Nanobody design against LptE

The target is the LPS-assembly lipoprotein LptE from Pseudomonadota.

Target sequence: MRWTILAVAVMLASACGFHVRGDASLSARMQAPYLATPDRYTPFHAELQRSLQAAGAEPAASPETATAVVRVWADETGRNILSISARNTPQEYEVYYRVEYSVTAGGEEILPRQQLALTREYAYDETAVLAKEHEERDIVQALARDLAALVTRRLAAL

Starting nanobody, numbered sequentially along the chain: QVQLQESGGGLVQPGGSLRLSCAASGRISSDNDMSWFRQAPGKEREFVAVATSGGSRTFYADSVQGRFTVSRDDAKNTVYLQMNSLKPEDTAVYYCAILEFLPSGGIKTYWGQGTQVTVSS

Here is the predicted structure of the unmutated complex.
């Protein structure tokens, strides 16, 4: 009788174990964050929402139902020329993604404004313009995903 | 004119430690990220760690979380990377970068030349 109860308890604990990946990473304040942004259609916004959901949050539809407000002050991508050819045309670019955010909870600023950026370089090829446009778009998406993961980890430490 | 110089790379056995340094010369706005990237043979350069200005916050790639510690000394314009519990997968050229945030938006990036880190028995 006691042996069978112990075995059942172990099996139940094992079954619940497959949820561990997402549940332990966020505090109660970050269970229902509202993402306040001037542009909810950016790659960063999409990836941050996805990353928070993967960490166990359920992003709030409004600030009134939120456990915290994550305010995005800057959400921008662009590119800089790294080198030019002898014919004065670009040969290499860096693509960057820059974000700035803060967090309030219960009317209190729990994370002051933080800036964060990532970059990646790529070579431009005028003979393959369409392929290079796809590559740049893929780079922007990857940078946004990486930034969202970093920001999510910072939010988890609150 | 900003120039970055890395130091501290070398050969180390698995489980060992190294400390990288990167000193910046020249004038840089106080509003910047001091970052470490790495590039393994045949792979693209990847983010490793960053020490942000203002709040002195640190961020790490998943692959190094808990093993590496980034820090910065603003008086010396220097960023450090303490690498503990090194694995063969950490073998790469390590680059420091300073990402200067422009008031008009955007960034300006300064790169070091890189320092080789090799982890093998």
């Amino acid at each position: 009788m006691r042996w069978t109860i112990l075995a059942v308890a172990v099996m139940l604990a094992s079954a619940c174990g497959f949820h561990v990946r997402g549940d332990a990473s966020l505090s109660a304040r970050m269970q229902a964050p509202y993402l306040a942004t001037p542009d909810r259609y950016t790659p960063f916004h999409a990836e941050l929402q996805r990353s928070l959901q993967a960490a166990g949050a359920e992003p709030a539809a409004s600030p009134e139902t939120a456990t915290a407000v994550v305010r995005v002050w800057a959400d921008e991508t662009g590119r800089n020329i790294l080198s030019i050819s002898a014919r004065n045309t670009p040969q290499e670019y860096e693509v960057y993604y820059r974000v700035e955010y803060s967090v309030t909870a219960g009317g209190e600023e729990i994370l002051p404004r933080q800036q964060l950026a990532l970059t990646r370089e790529y070579a431009y090829d005028e003979t393959a313009v369409l392929a290079k446009e796809h590559e740049e778009r893929d780079i922007v998406q990857a940078l946004a995903r990486d930034l969202a993961a970093l920001v999510t980890r910072r939010l988890a430490a609150l | 004119q900003v120039q970055l110089q890395e130091s501290g790379g070398g050969l180390v056995q698995p489980g060992g430690s190294l400390r990288l340094s990167c000193a910046a010369s020249g004038r840089i706005s106080s509003d910047n990220d001091m970052s470490w990237f790495r590039q393994a043979p045949g792979k693209e350069r990847e983010f490793v760690a960053v020490a942000t200005s203002g709040g002195s916050r640190t961020f790490y790639a998943d692959s190094v979380q808990g093993r590496f510690t980034v820090s910065r000394d603003d008086a010396k314009n220097t960023v450090y990377l303490q690498m503990n519990s090194l694995k063969p997968e950490d073998t790469a050229v390590y680059y420091c970068a300073i990402l200067e945030f422009l008031p008009s938006g955007g960034i300006k990036t300064y790169w070091g030349q890189g320092t080789q880190v090799t982890v093998s028995s």

None of these binders has been made or assayed; all structures and effects on binding are computed predictions.

Phe101Val, in the binder's CDR3, is predicted to weaken binding sharply. The phenylalanine ring lies against Arg98, Gln115, Leu116 and Ala117 on the target's strands, whereas the valine candidate cannot be placed reliably on LptE. Valine is also hydrophobic, but it is probably too short to cover this patch.

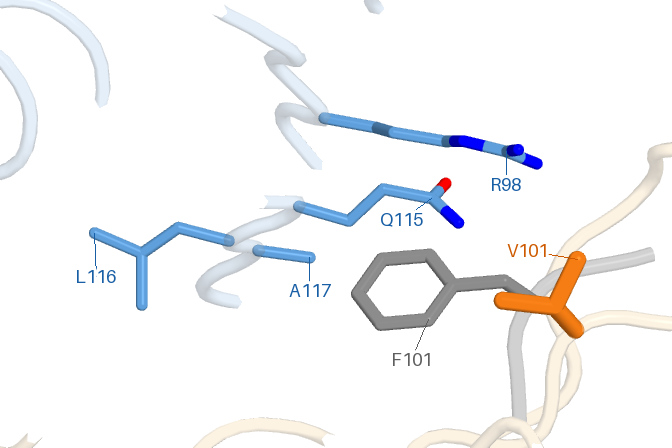
Phe101Val laid onto the baseline pose near target Arg98, Gln115, Leu116 and Ala117, with the old side chain gray, the new one orange and the target's residues blue. The close-ups each come from a single predicted structure, whose polar contacts are dashed; the text follows the consensus of the predictions, so the two can differ.

Asp33Gln/Phe101Ser scores far below the baseline. In CDR1, Asp33 touches target Leu116 and hydrogen-bonds to the backbone of Ala117, next to the patch under Phe101. The candidate has no dependable binding position. Losing the ring is a plausible cause, but this pair alone cannot separate the two swaps.

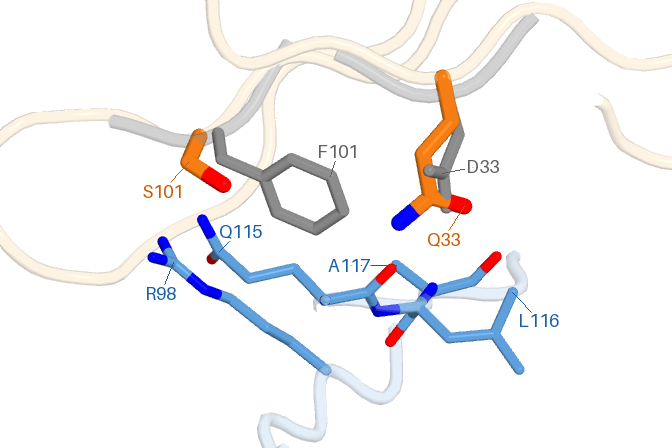
Asp33Gln/Phe101Ser laid onto the baseline pose, with target Arg98, Gln115, Leu116 and Ala117.

With Arg57Leu in CDR2, the nanobody is predicted to bind much more weakly. Arg57 rests against Arg154 on the target's helix, bringing two positive charges close together. Leucine removes that repulsion, yet the complex becomes too uncertain to interpret. The old contacts do not explain this, though the charged surroundings may suit a nonpolar side chain poorly.

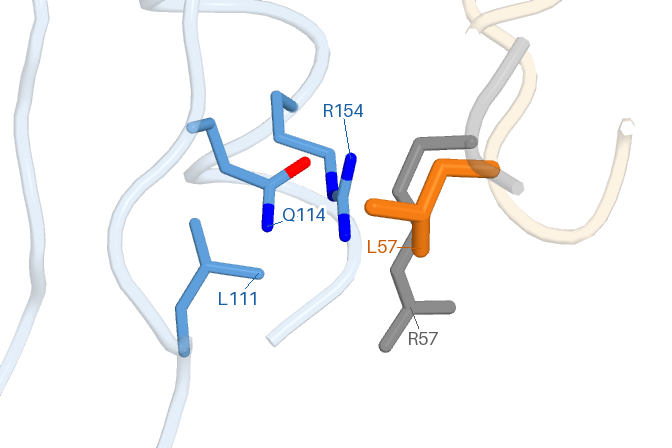
Arg57Leu beside target Leu111, Gln114 and Arg154.

Thr109Glu is predicted to diminish binding greatly. This CDR3 threonine hydrogen-bonds to target Glu94, and no convincing complex emerges once it is replaced. Glutamate would remove the hydroxyl donor and set one negative charge against another.

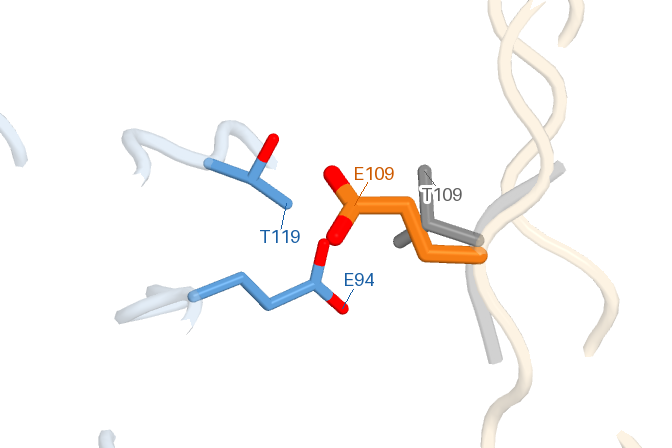
Thr109Glu laid onto the baseline pose, with target Glu94 and Thr119.

Asp33Gln on its own is predicted to strengthen binding substantially, and it enters the baseline. Glutamine keeps the hydrogen bond to the backbone of target Ala117 and now leans on that residue instead of Leu116. Elsewhere, binder Arg57 gains contact with target Gln114. A neutral amide, able both to donate and to accept hydrogen bonds, may suit an exposed strand backbone better than a carboxylate does. The result also points to Phe101Ser as the harmful part of the earlier pair.

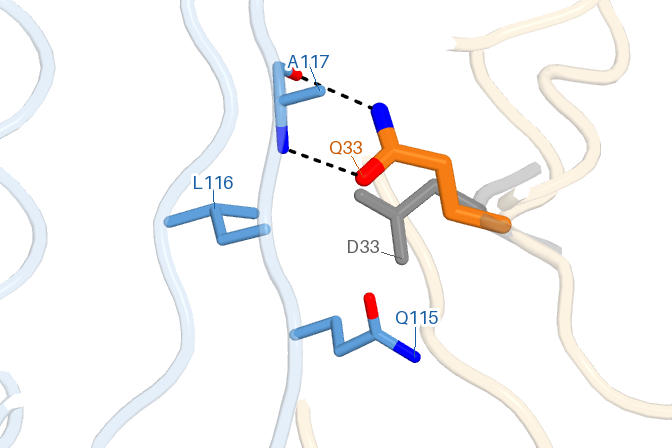
Asp33Gln beside target Gln115, Leu116 and Ala117.

Phe101Asn scores far below the new baseline. The ring's contacts with target Arg98 and the stretch from Gln115 to Ala117 give way to an unresolved binding position. Like valine and serine, asparagine lacks the broad, flat face that this patch seems to need.

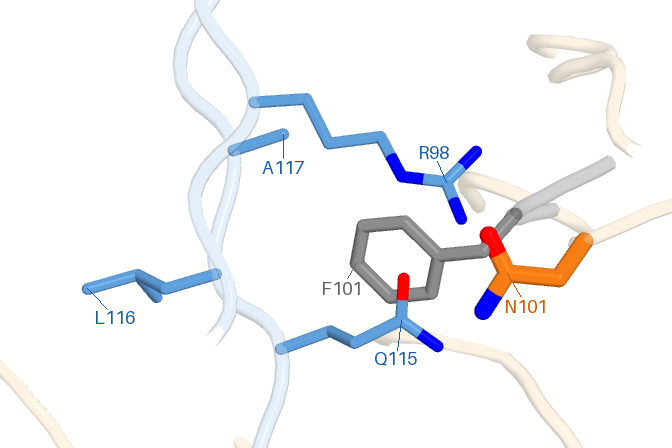
Phe101Asn laid onto the baseline pose, with target Arg98, Gln115, Leu116 and Ala117.

The CDR3 swap Leu102Gln is predicted to bind much worse. Leu102 hydrogen-bonds through its backbone to target Arg98, while Gln102 makes no lasting contact with LptE. The nanobody shifts on the target, and binder Arg57 loses a hydrogen bond to target Gln114. Glutamine has the same backbone atoms, so the effect is presumably indirect, with leucine helping to hold the loop in shape.

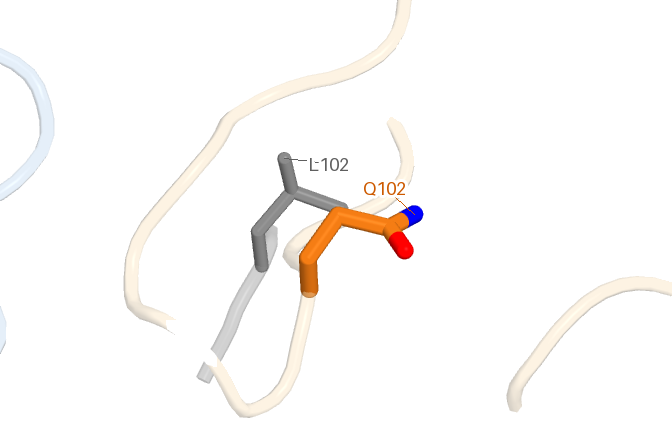
Leu102Gln with the earlier binder laid onto the new pose, and no target residue near enough to draw.

Phe59Tyr, in CDR2, is predicted to weaken binding severely on this baseline. Phe59 sits among target Leu116, Leu150 and Arg154, where strand meets helix. The tyrosine candidate has no trustworthy placement, so there are no new contacts to explain the drop. The added hydroxyl may lack room or a partner in this setting.

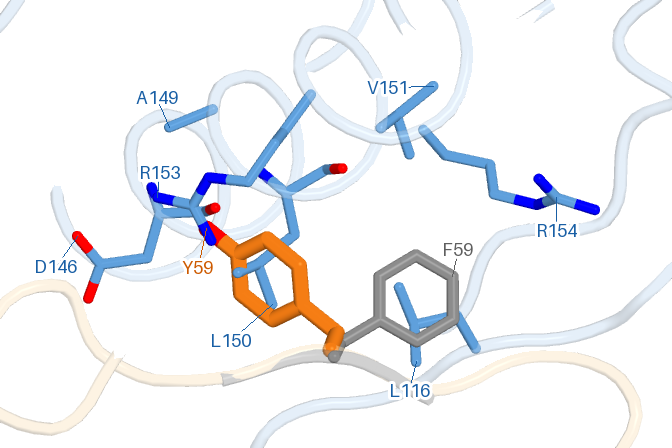
Phe59Tyr laid onto the baseline pose, with nearby target residues including Leu116, Leu150, Arg153 and Arg154.

Gly106Ala scores below the baseline. The backbone of this CDR3 glycine hydrogen-bonds to target Glu76 and Arg98. Alanine loses those bonds and only grazes target Tyr96, while binder Arg57 parts from target Gln114. Glycine can adopt backbone angles that other residues strain to reach, and the loop may need that freedom to approach the strands.

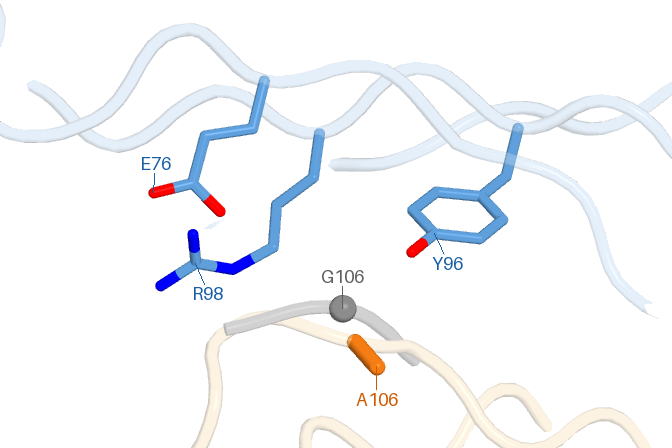
Gly106Ala beside target Glu76, Tyr96 and Arg98.

Leu99Ile, also in CDR3, is predicted to boost binding and is carried forward. Leucine touches target Ala117 and Thr119, whereas isoleucine keeps only the contact with Ala117, so the contacts do not account for the gain. Isoleucine branches close to the backbone and favors an extended conformation, which might steady the base of the loop.

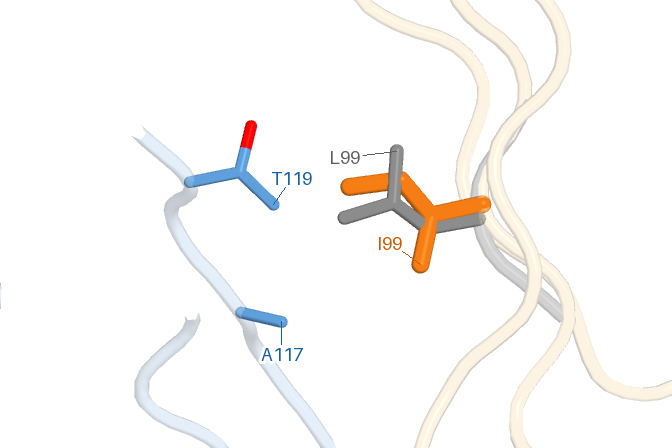
Leu99Ile beside target Ala117 and Thr119.

Ser56Asp leaves predicted binding essentially unchanged, and the baseline keeps serine. Neither side chain at this CDR2 position engages LptE consistently, so the added negative charge apparently has no partner within reach.

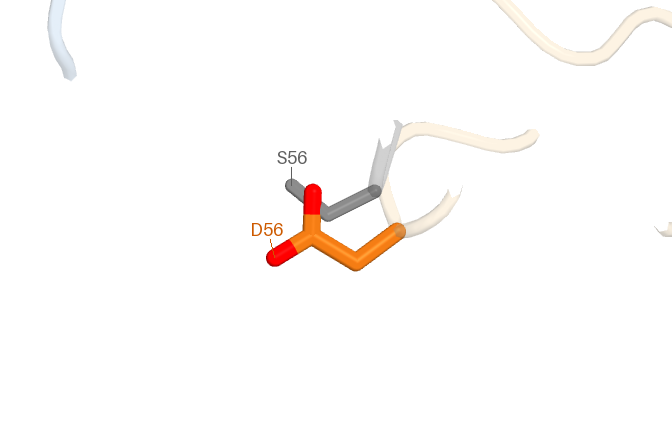
Ser56Asp, with no target residue near enough to draw.

The candidate Ser29Phe/Arg57Glu is predicted to bind more tightly, and both swaps join the baseline. Position 29, in CDR1, makes no persistent contact with the target before or after. At position 57, glutamate keeps the contact with target Gln114 and lies along target Arg154, turning a like-charge encounter into a salt bridge. That is the likelier source of the gain, and leucine could offer no such pairing. Neither swap is tried alone, however, so Phe29 may contribute indirectly.

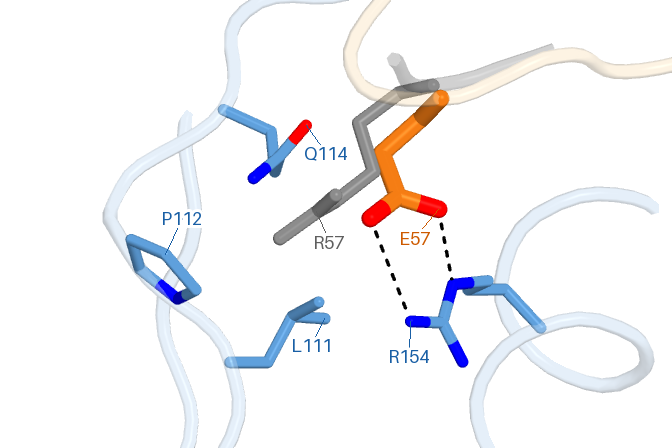
Arg57Glu beside target Leu111, Pro112, Gln114 and Arg154.

A large loss of binding is predicted for Phe101Ser/Gly105Ala. Serine hydrogen-bonds to target Gln115 but gives up the ring's broad contact with the strands. Gly105 only brushes target Glu76 and Arg98, and alanine brushes Tyr96 instead. Binder Leu102 and Gly106 also lose their backbone bonds to Arg98, and Gly106 its bond to Glu76. The damage thus spreads along CDR3. It fits the other small replacements for Phe101, though the share due to Gly105Ala is unknown.

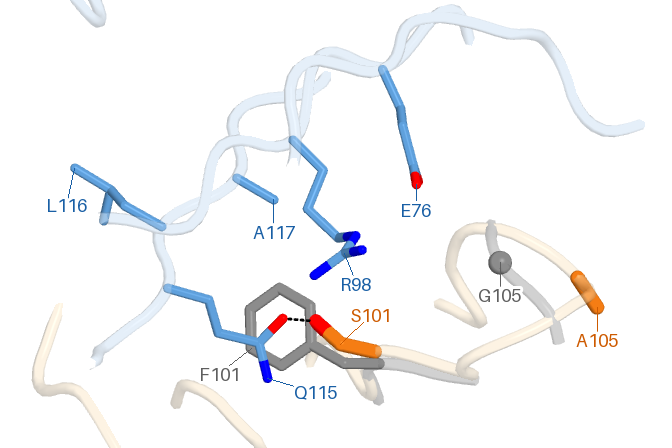
Phe101Ser/Gly105Ala beside target Glu76, Arg98, Gln115, Leu116 and Ala117.

Phe59Trp is predicted to bind worse than the baseline. Tryptophan meets the same target residues as phenylalanine, namely Leu116, Leu150 and Arg154, so no lost contact explains the result. The larger ring gains no new partner and may fit less comfortably between strand and helix.

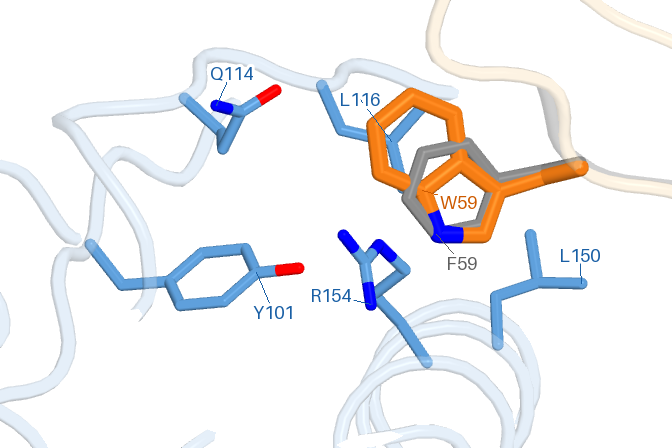
Phe59Trp among target Tyr101, Gln114, Leu116, Leu150 and Arg154.

Thr109Tyr scores far below the baseline. Tyrosine spreads over target Asn80, Glu94 and Thr119, but the hydrogen bond to Glu94 disappears, and the wider contact does not appear to compensate. Together with the glutamate candidate, this suggests that the position needs a short side chain that can donate a hydrogen bond.

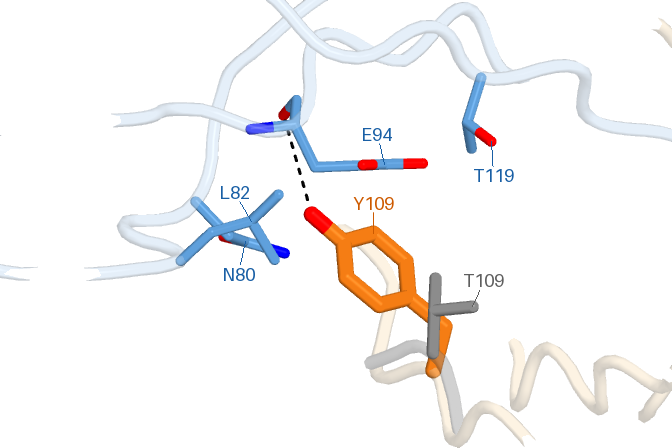
Thr109Tyr beside target Asn80, Leu82, Glu94 and Thr119.

Glu57Asp scores about level with the baseline, so glutamate stays. Aspartate retains the contact and salt bridge with target Arg154 and hydrogen-bonds to target Gln114. With either acid serving, the negative charge seems to matter more than the length of the side chain.

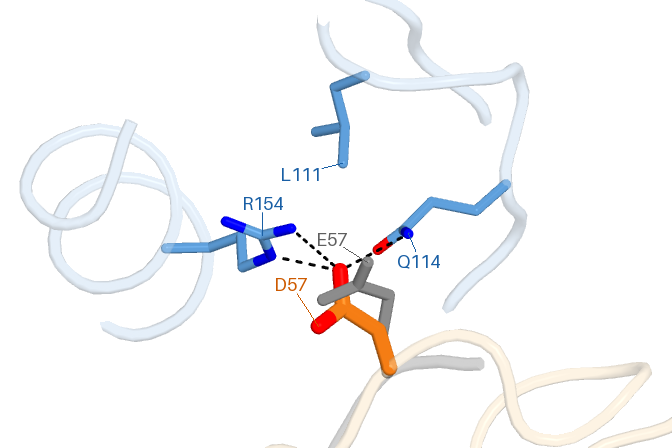
Glu57Asp beside target Leu111, Gln114 and Arg154.

Phe59Tyr, repeated on the current baseline, makes little difference to predicted binding and is not kept. Tyrosine preserves the contacts with target Leu116, Leu150 and Arg154, touches Gln114, and hydrogen-bonds to the target's Tyr101 and Gln114. Binder Glu57 no longer lies against target Arg154 and touches Leu111 instead, which may offset the new bonds. The contrast with the earlier Phe59Tyr candidate suggests that tolerance for the hydroxyl depends on context. The neighboring Arg57Glu is a plausible reason, although positions 29 and 99 have changed too.

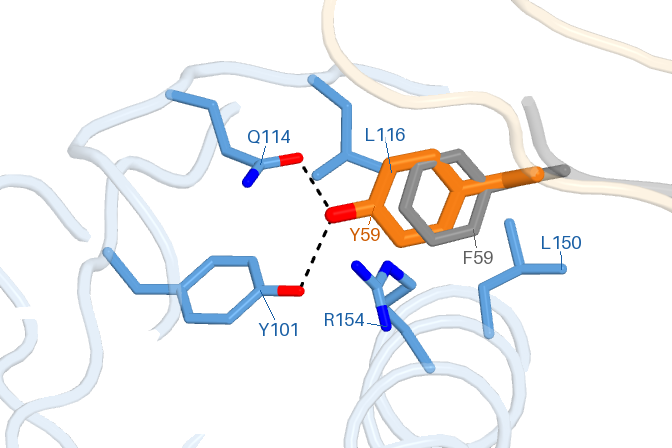
Phe59Tyr among target Tyr101, Gln114, Leu116, Leu150 and Arg154.

Asp31Glu/Phe101Trp is predicted to diminish binding. In CDR1, Asp31 hydrogen-bonds to target Gln115, while the longer glutamate finds no regular partner. Tryptophan covers the same target patch as phenylalanine, but binder Leu102 loses its backbone bond to target Arg98. Either the missing CDR1 bond or a loop nudged by the bulkier ring could be responsible.

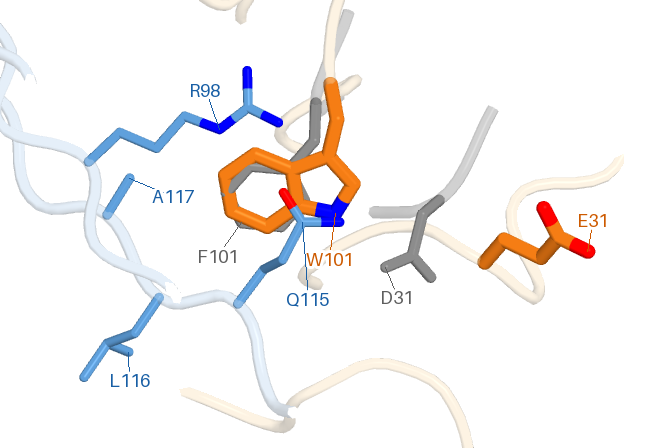
Asp31Glu/Phe101Trp beside target Arg98, Gln115, Leu116 and Ala117.

The best design overall carries Ser29Phe/Asp33Gln/Arg57Glu/Leu99Ile. It is predicted to bind far better than the starting nanobody, and its interface is modelled with confidence.

Final sequence: QVQLQESGGGLVQPGGSLRLSCAASGRIFSDNQMSWFRQAPGKEREFVAVATSGGSETFYADSVQGRFTVSRDDAKNTVYLQMNSLKPEDTAVYYCAIIEFLPSGGIKTYWGQGTQVTVSS

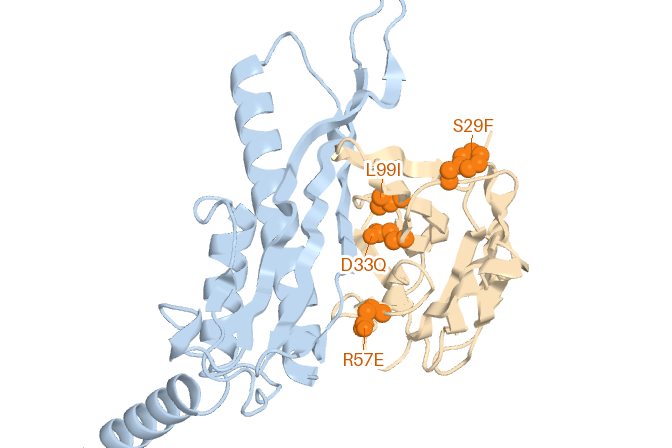
The final complex, with the target pale blue, the binder pale orange and the side chains that differ from the start as orange spheres.

Against LptE, the predictions favor two aromatic anchors on the binder. Phe101 covers target Arg98 and Gln115 through Ala117, and Phe59 sits among target Leu116, Leu150 and Arg154. Phenylalanine is the safest choice at both, although tyrosine is tolerated at 59 in the later baseline. The predictions also favor glutamine at binder position 33 and isoleucine at 99, both next to target Ala117, and either acid at 57, facing target Arg154.

Along the target's strands, the favored designs preserve the backbone hydrogen bonds of CDR3, from Leu102 to target Arg98 and from Gly106 to target Glu76 and Arg98. They also keep the short polar side chains of binder Thr109 and Asp31, opposite target Glu94 and Gln115. Other contacts in the final model are never varied, so their importance is untested. These include binder Phe47 against target Leu118 and Leu150, binder Ile107 against target Tyr96 and Arg98, and salt bridges from binder Arg45 to target Glu121 and from binder Asp62 to target Arg153.

In the binder, the predictions argue against small side chains at 101, tryptophan at 59, leucine at 57, an acid or a bulky ring at 109, and swaps at 102 or 106 that disturb the backbone bonds between CDR3 and the target.